The starting design is a nanobody that sits against a largely helical face of a bacterial CO dehydrogenase flavoprotein C-terminal domain-containing protein, making contact mainly through CDR2 and CDR3. All structures and binding outcomes here are computer predictions, not measurements.

Target sequence: MKPGDIVTAIIFPLPPENYAARYLKLGRNAIGDLAIVGVTALGYPDSSTPSGYAFRLALASVAPTPFVPAPAQTLLADTPISEAVIAEAAEAAMNACTPIDDVRGSARYRKLMVRNLTRQAITAVWEKIRQ

Starting nanobody: QVQLVESGGGLVQAGGSLRLSCAASGITFDIYIVGWYRQAPGKERELVAGILIRSGSAYYADSVKGRFTISRDNAKNTVYLQMNSLKPEDTAVYYCAAKIYSNPNRKYWGQGTQVTVSS

Residues are numbered sequentially along each chain, not by an antibody scheme. In the binder's CDR2, L52 lies against target E88 and Y59 against target T79. In CDR3, K99 forms a salt bridge with target D78, Y101 rests on A92, P104 covers A70 and P71, and N105 hydrogen-bonds to T74. Each candidate makes its swaps in the incumbent, the best nanobody so far.

The first candidate combines Y32H and Y101I. Y32, in CDR1, only grazes target P71, while Y101 rests on target A92. Predicted affinity is much lower, and no reliable binding pose emerges. One or both tyrosines may matter, but their effects cannot be separated.

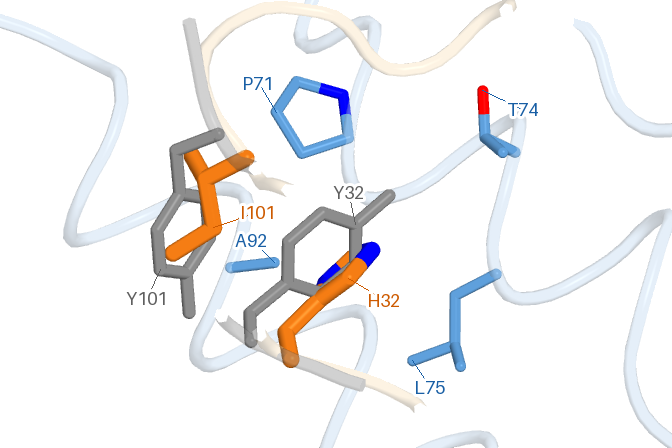
Y32H and Y101I near target P71, T74, L75 and A92, with old side chains gray, new ones orange and target residues blue. Each close-up shows one of several predicted models, with close polar atoms joined by dashes; the text goes by what most predictions agree on, which may be fewer bonds.

K99H and Y101K replace the lysine paired with target D78 and the ring over target A92. The result is a far lower predicted affinity, with no dependable pose. Histidine is short and mostly neutral, so it probably cannot maintain the salt bridge, and lysine is a poor match for alanine's methyl group.

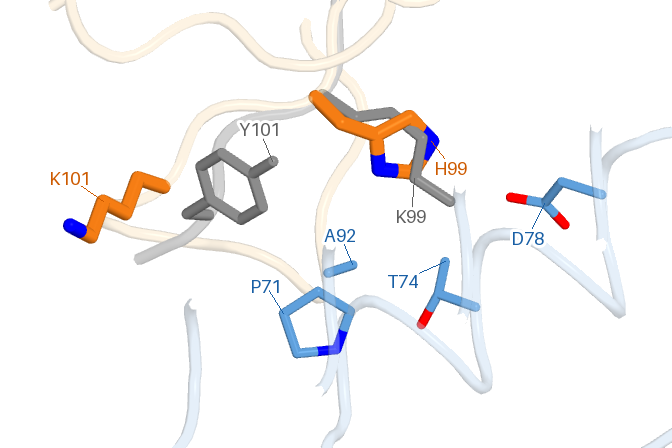
K99H and Y101K, overlaid on the earlier pose, near target P71, T74, D78 and A92.

Next, S57N accompanies Y101I. S57 has no steady partner, whereas Y101 meets target A92. Predicted affinity is lower, and the placement is uncertain. Every candidate lacking Y101 has now lost ground, which suggests that its ring is useful, although it is never changed alone.

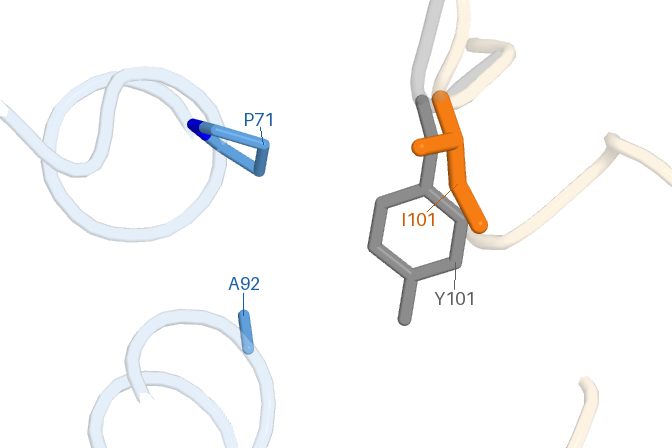
Y101I, overlaid on the earlier pose, beside target P71 and A92.

I33M and Y59H alter an isoleucine that brushes target L75 and T79 and a tyrosine that leans on T79. This candidate has lower predicted affinity, so the starting design stays. Without a trustworthy pose, the contacts offer no explanation.

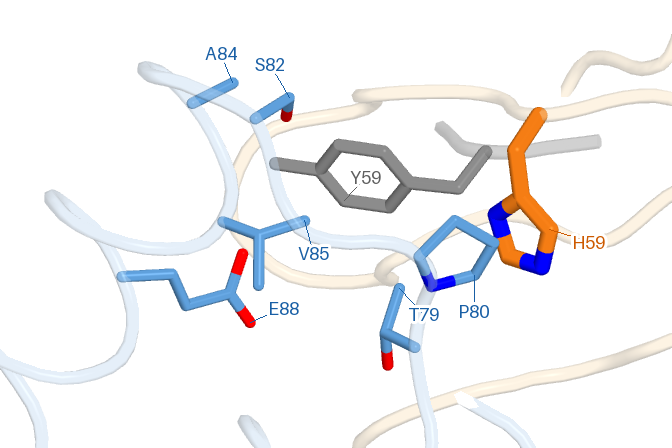
Y59H among target T79, P80, A84, V85 and E88.

In CDR3, N105F is paired with K107R. N105 hydrogen-bonds to target T74, and K107 scarcely reaches target D78. Predicted affinity is higher, and both swaps are carried forward. F105 lies on target A70, while R107 forms a salt bridge with D78. Covering a small nonpolar patch may repay the lost hydrogen bond, and arginine's longer reach may suit the carboxylate. Either could account for the gain.

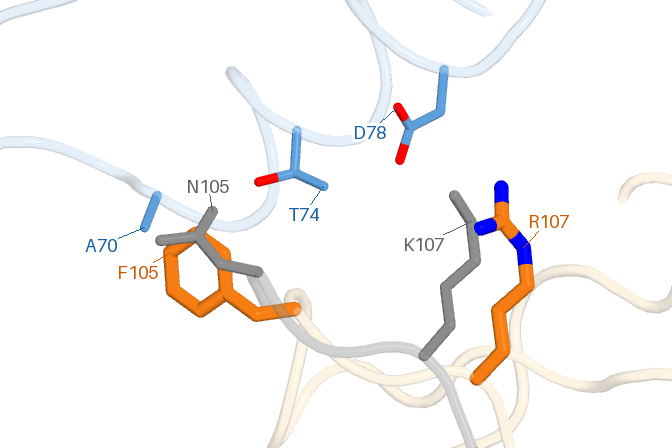
N105F and K107R with target A70, T74 and D78.

The following candidate carries Y32P and Y101H. In the new incumbent, Y32 contacts target L75, and Y101 hydrogen-bonds to target E88 while resting on A92. Predicted affinity drops sharply, and no convincing pose remains. Proline may distort CDR1, and histidine may be too short to reproduce the contacts of Y101.

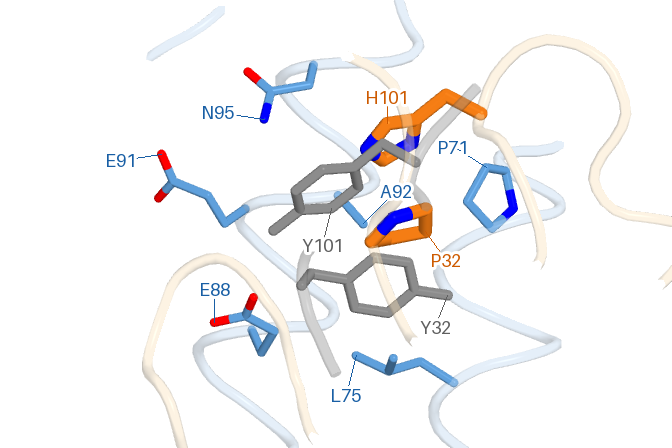
Y32P and Y101H near target P71, L75, E88 and A92.

R54G comes together with K99R. R54 forms salt bridges with target E88 and E91 and lies along the latter, while K99 pairs with target D78. Predicted affinity rises, making this the incumbent. G54 has no lasting contact, but R99 keeps the D78 bridge and also presses on target T74. Elsewhere, binder Y32 gains packing on P71 and a hydrogen bond to T74, and binder Y37 meets P50. Binder L52 leaves A84, and binder Y101 loses E88 and A92. The nanobody appears to settle differently, and the new fit may be worth more than the salt bridges given up.

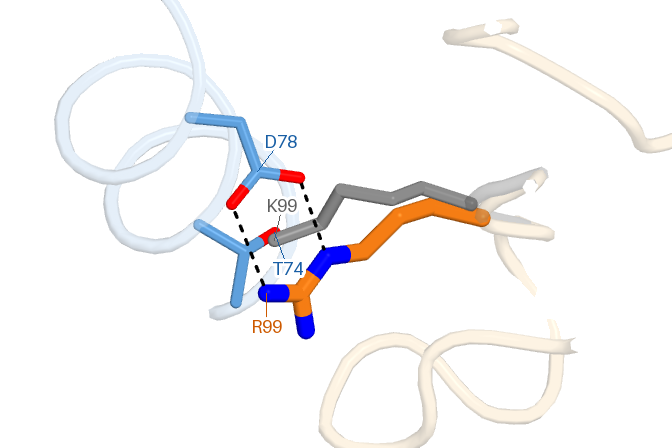
K99R beside target T74 and D78, with the old binder overlaid on the new pose.

G54R and S55D restore arginine in place of the unpartnered glycine and change a serine that just skims target E88. Predicted affinity is far lower, with no reliable pose. Repulsion between the new aspartate and E88 is plausible, though the returning arginine may also undo the recent adjustment.

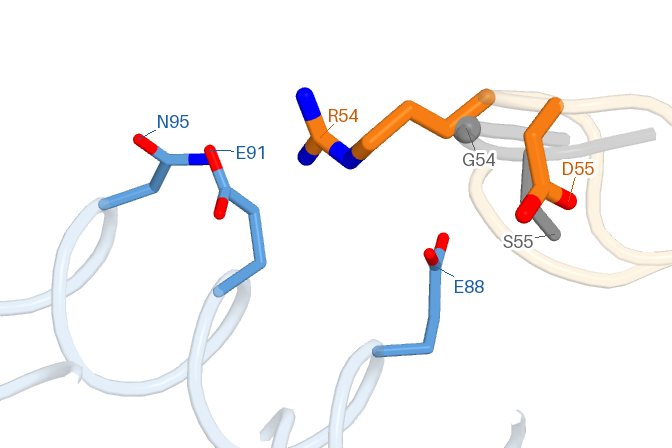
G54R and S55D, overlaid on the earlier pose, near target E88, E91 and N95.

Y32R and Y59P exchange two tyrosines. Y32 sits on target P71 and hydrogen-bonds to T74, while Y59 spans target T79 and P80. The candidate's predicted affinity is much lower and its position unresolved. Arginine may fit poorly on the largely nonpolar patch around P71, and proline could disturb the strand leaving CDR2.

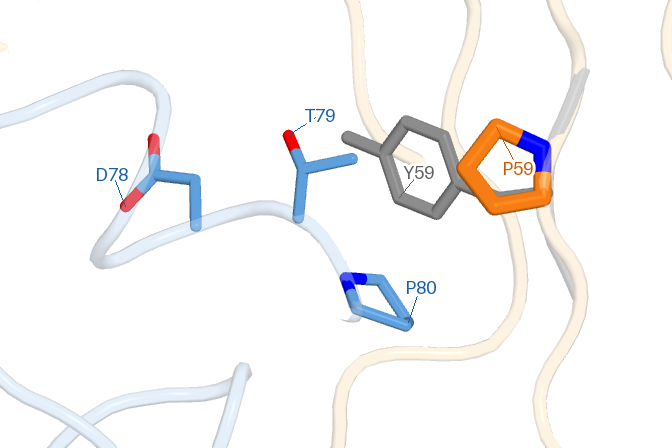
Y59P, overlaid on the earlier pose, beside target D78, T79 and P80.

Within CDR2, L52I is combined with Y59N. L52 touches target L75 and E88, and Y59 covers target T79 and P80. Predicted affinity is higher, and both swaps enter the incumbent. I52 keeps the leucine's partners, N59 retains only P80, and binder S57 gains a hydrogen bond to E88. A large ring at 59 thus seems dispensable, and the reshaped side chains may let the loop approach E88 more favorably.

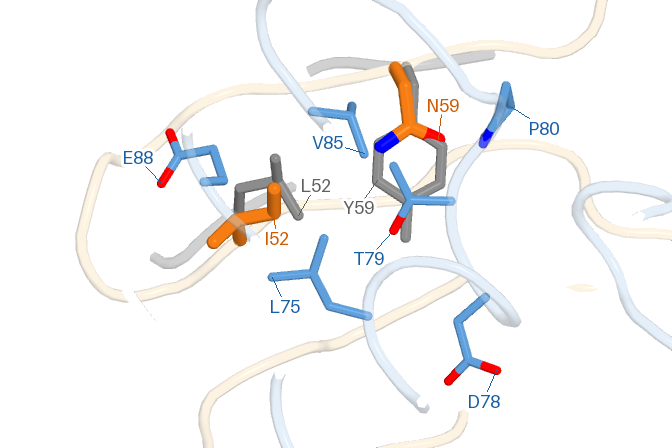
L52I and Y59N with target L75, T79, P80 and E88.

S55H and R99Y follow. S55 now hydrogen-bonds to target E88, and R99 lies on target T74 while bridging to D78. Predicted affinity falls steeply, leaving no credible pose. Tyrosine cannot supply the positive charge opposite D78, a likely cause, although the histidine may contribute.

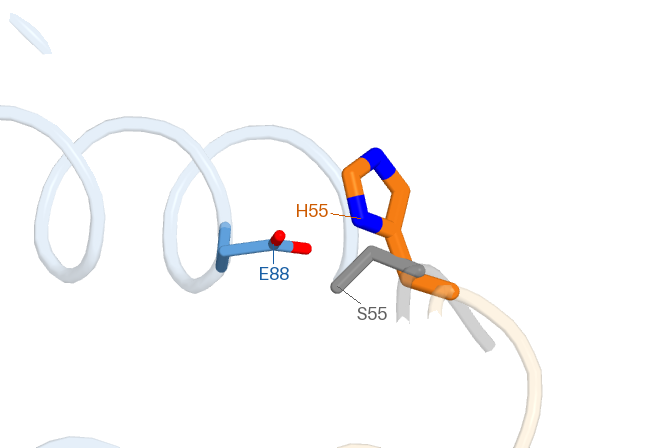
S55H, overlaid on the earlier pose, next to target E88.

In CDR1, Y32I is joined by I33T. Y32 contacts target P71 and hydrogen-bonds to T74, and I33 rests against target L75. Predicted affinity is much lower, although a pose is still defined. I32 touches P71, T74 and L75, and T33 hydrogen-bonds to target D78. Binder R99 adds packing on D78 and binder P104 a backbone hydrogen bond to T74, while binder Y37 leaves P50. These contacts do not readily explain so large a loss. Perhaps they cannot replace the tyrosine's hydrogen bond and the nonpolar cover that I33 gives L75.

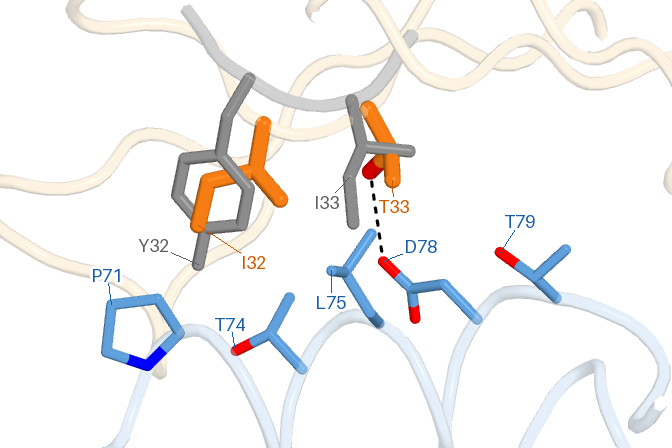
Y32I and I33T among target P71, T74, L75, D78 and T79.

Another candidate pairs I52E with R99S. I52 lies against target L75 and E88, and R99 engages target T74 and D78. A far lower predicted affinity results, without a settled pose. Both swaps are suspect: glutamate brings negative charge beside a leucine and another glutamate, and serine gives up a salt bridge.

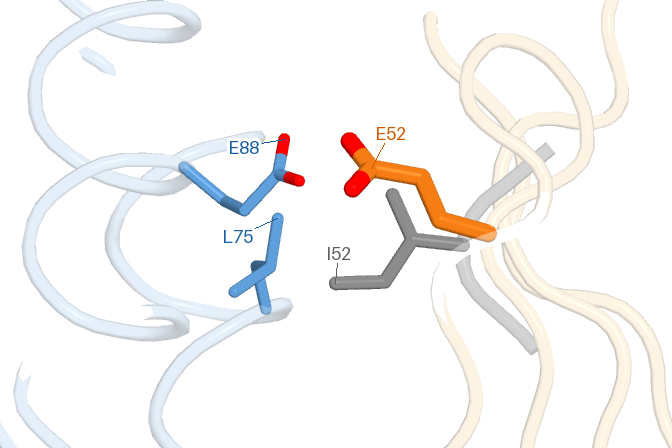
I52E, overlaid on the earlier pose, near target L75 and E88.

N59T and R99K are milder chemical changes, affecting the asparagine on target P80 and the arginine at target T74 and D78. Predicted affinity is much lower, and the pose is uncertain. Lysine bridges to D78 in earlier designs, so the present fit may depend on arginine's shape as well as its charge. The branched threonine could equally be responsible.

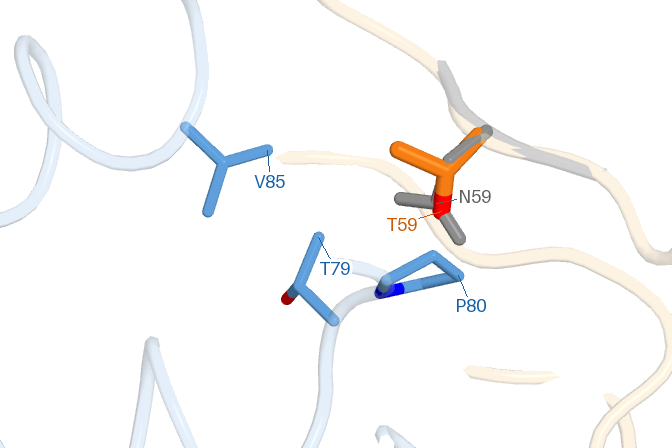
N59T, overlaid on the earlier pose, beside target T79, P80 and V85.

S55T and F105D change the serine bonded to target E88 and the ring lying across target A70 and T74. Predicted affinity comes out far lower, with no dependable placement. Aspartate probably sacrifices nonpolar packing and is costly to strip of water, though a contribution from threonine cannot be excluded.

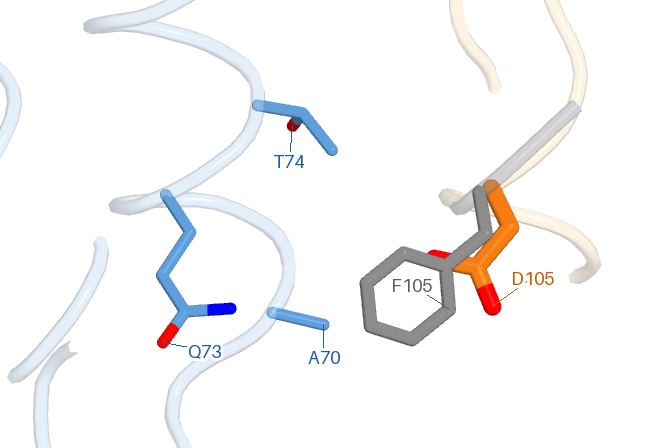
F105D near target A70, Q73 and T74.

With S55G and R99I, the residues replaced are again the serine at target E88 and the arginine at target T74 and D78. There is a large fall in predicted affinity and no reliable pose. Neither new residue can make its predecessor's polar side-chain interaction, which probably loosens both loops.

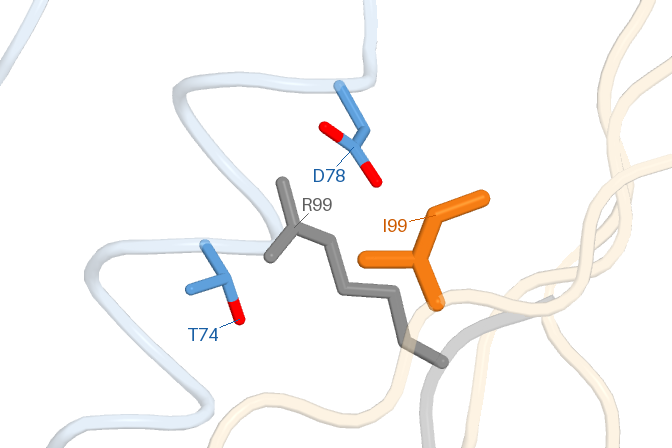
R99I, overlaid on the earlier pose, beside target T74 and D78.

I52L and S55Y return leucine to the site facing target L75 and E88 and replace the serine that hydrogen-bonds to E88. Predicted affinity is higher, and both swaps are kept. L52 now reaches target T79 and V85 as well. Y55 lies along target A87, E88 and E91, with a hydrogen bond to E91 and a backbone hydrogen bond to E88. Binder G56 gains a backbone hydrogen bond to E88 too, and binder Y32 and I33 add packing on L75 and D78 respectively. Framework residues Y37 and L47 part from target P50. The tyrosine plausibly helps by covering the helix while offering a hydroxyl to an acid, but its share cannot be separated from the leucine's.

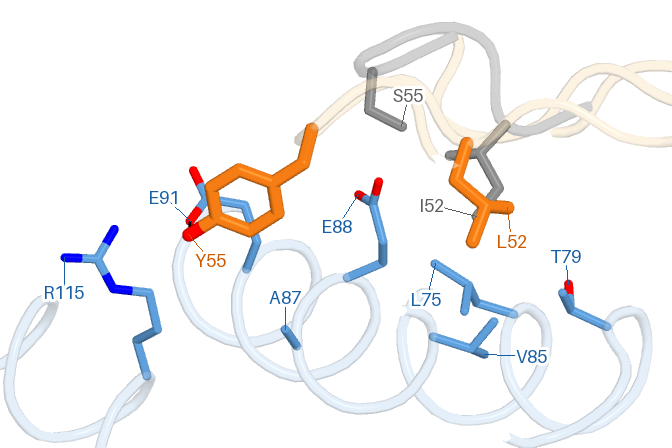
I52L and S55Y with target L75, T79, V85, A87, E88 and E91.

This candidate is the best overall, with a predicted affinity far higher than the starting design's and a confidently modelled interface. It carries R54G, S55Y, Y59N, K99R, N105F and K107R.

Final nanobody: QVQLVESGGGLVQAGGSLRLSCAASGITFDIYIVGWYRQAPGKERELVAGILIGYGSANYADSVKGRFTISRDNAKNTVYLQMNSLKPEDTAVYYCAARIYSNPFRRYWGQGTQVTVSS

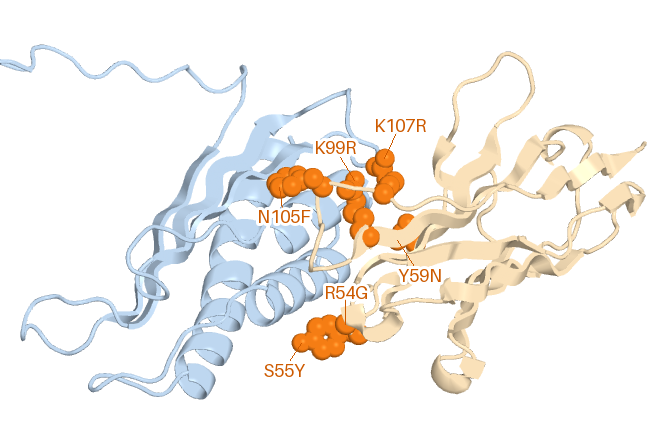
The whole final complex, with the target pale blue, the binder pale orange and side chains that differ from the start as orange spheres.

The predictions favor a binder that treats the target's acidic sites differently. Target D78 is best met by positive charge, from arginines at binder positions 99 and 107. Target E88 and E91 are well served by a neutral CDR2 loop, in which G54, Y55, G56 and S57 make backbone hydrogen bonds to E88, while the S57 and Y55 side chains bond to E88 and E91 respectively.

Around these sites, the favored side chains are aromatic or nonpolar. Binder Y32, I33 and a leucine or isoleucine at 52 gather around target L75, with Y32 also bonding to T74. Binder P104 and F105 cover the patch around target A70, and binder Y101 spans P71, A92 and N95. At position 59, asparagine is enough to meet target T79 and P80.

Since the swaps all come in pairs, the cautions are inferences. The predictions argue against removing the positive charge at 99, replacing the tyrosines at 32 and 101, placing acids at 52, 55 or 105, and introducing proline at 32 or 59.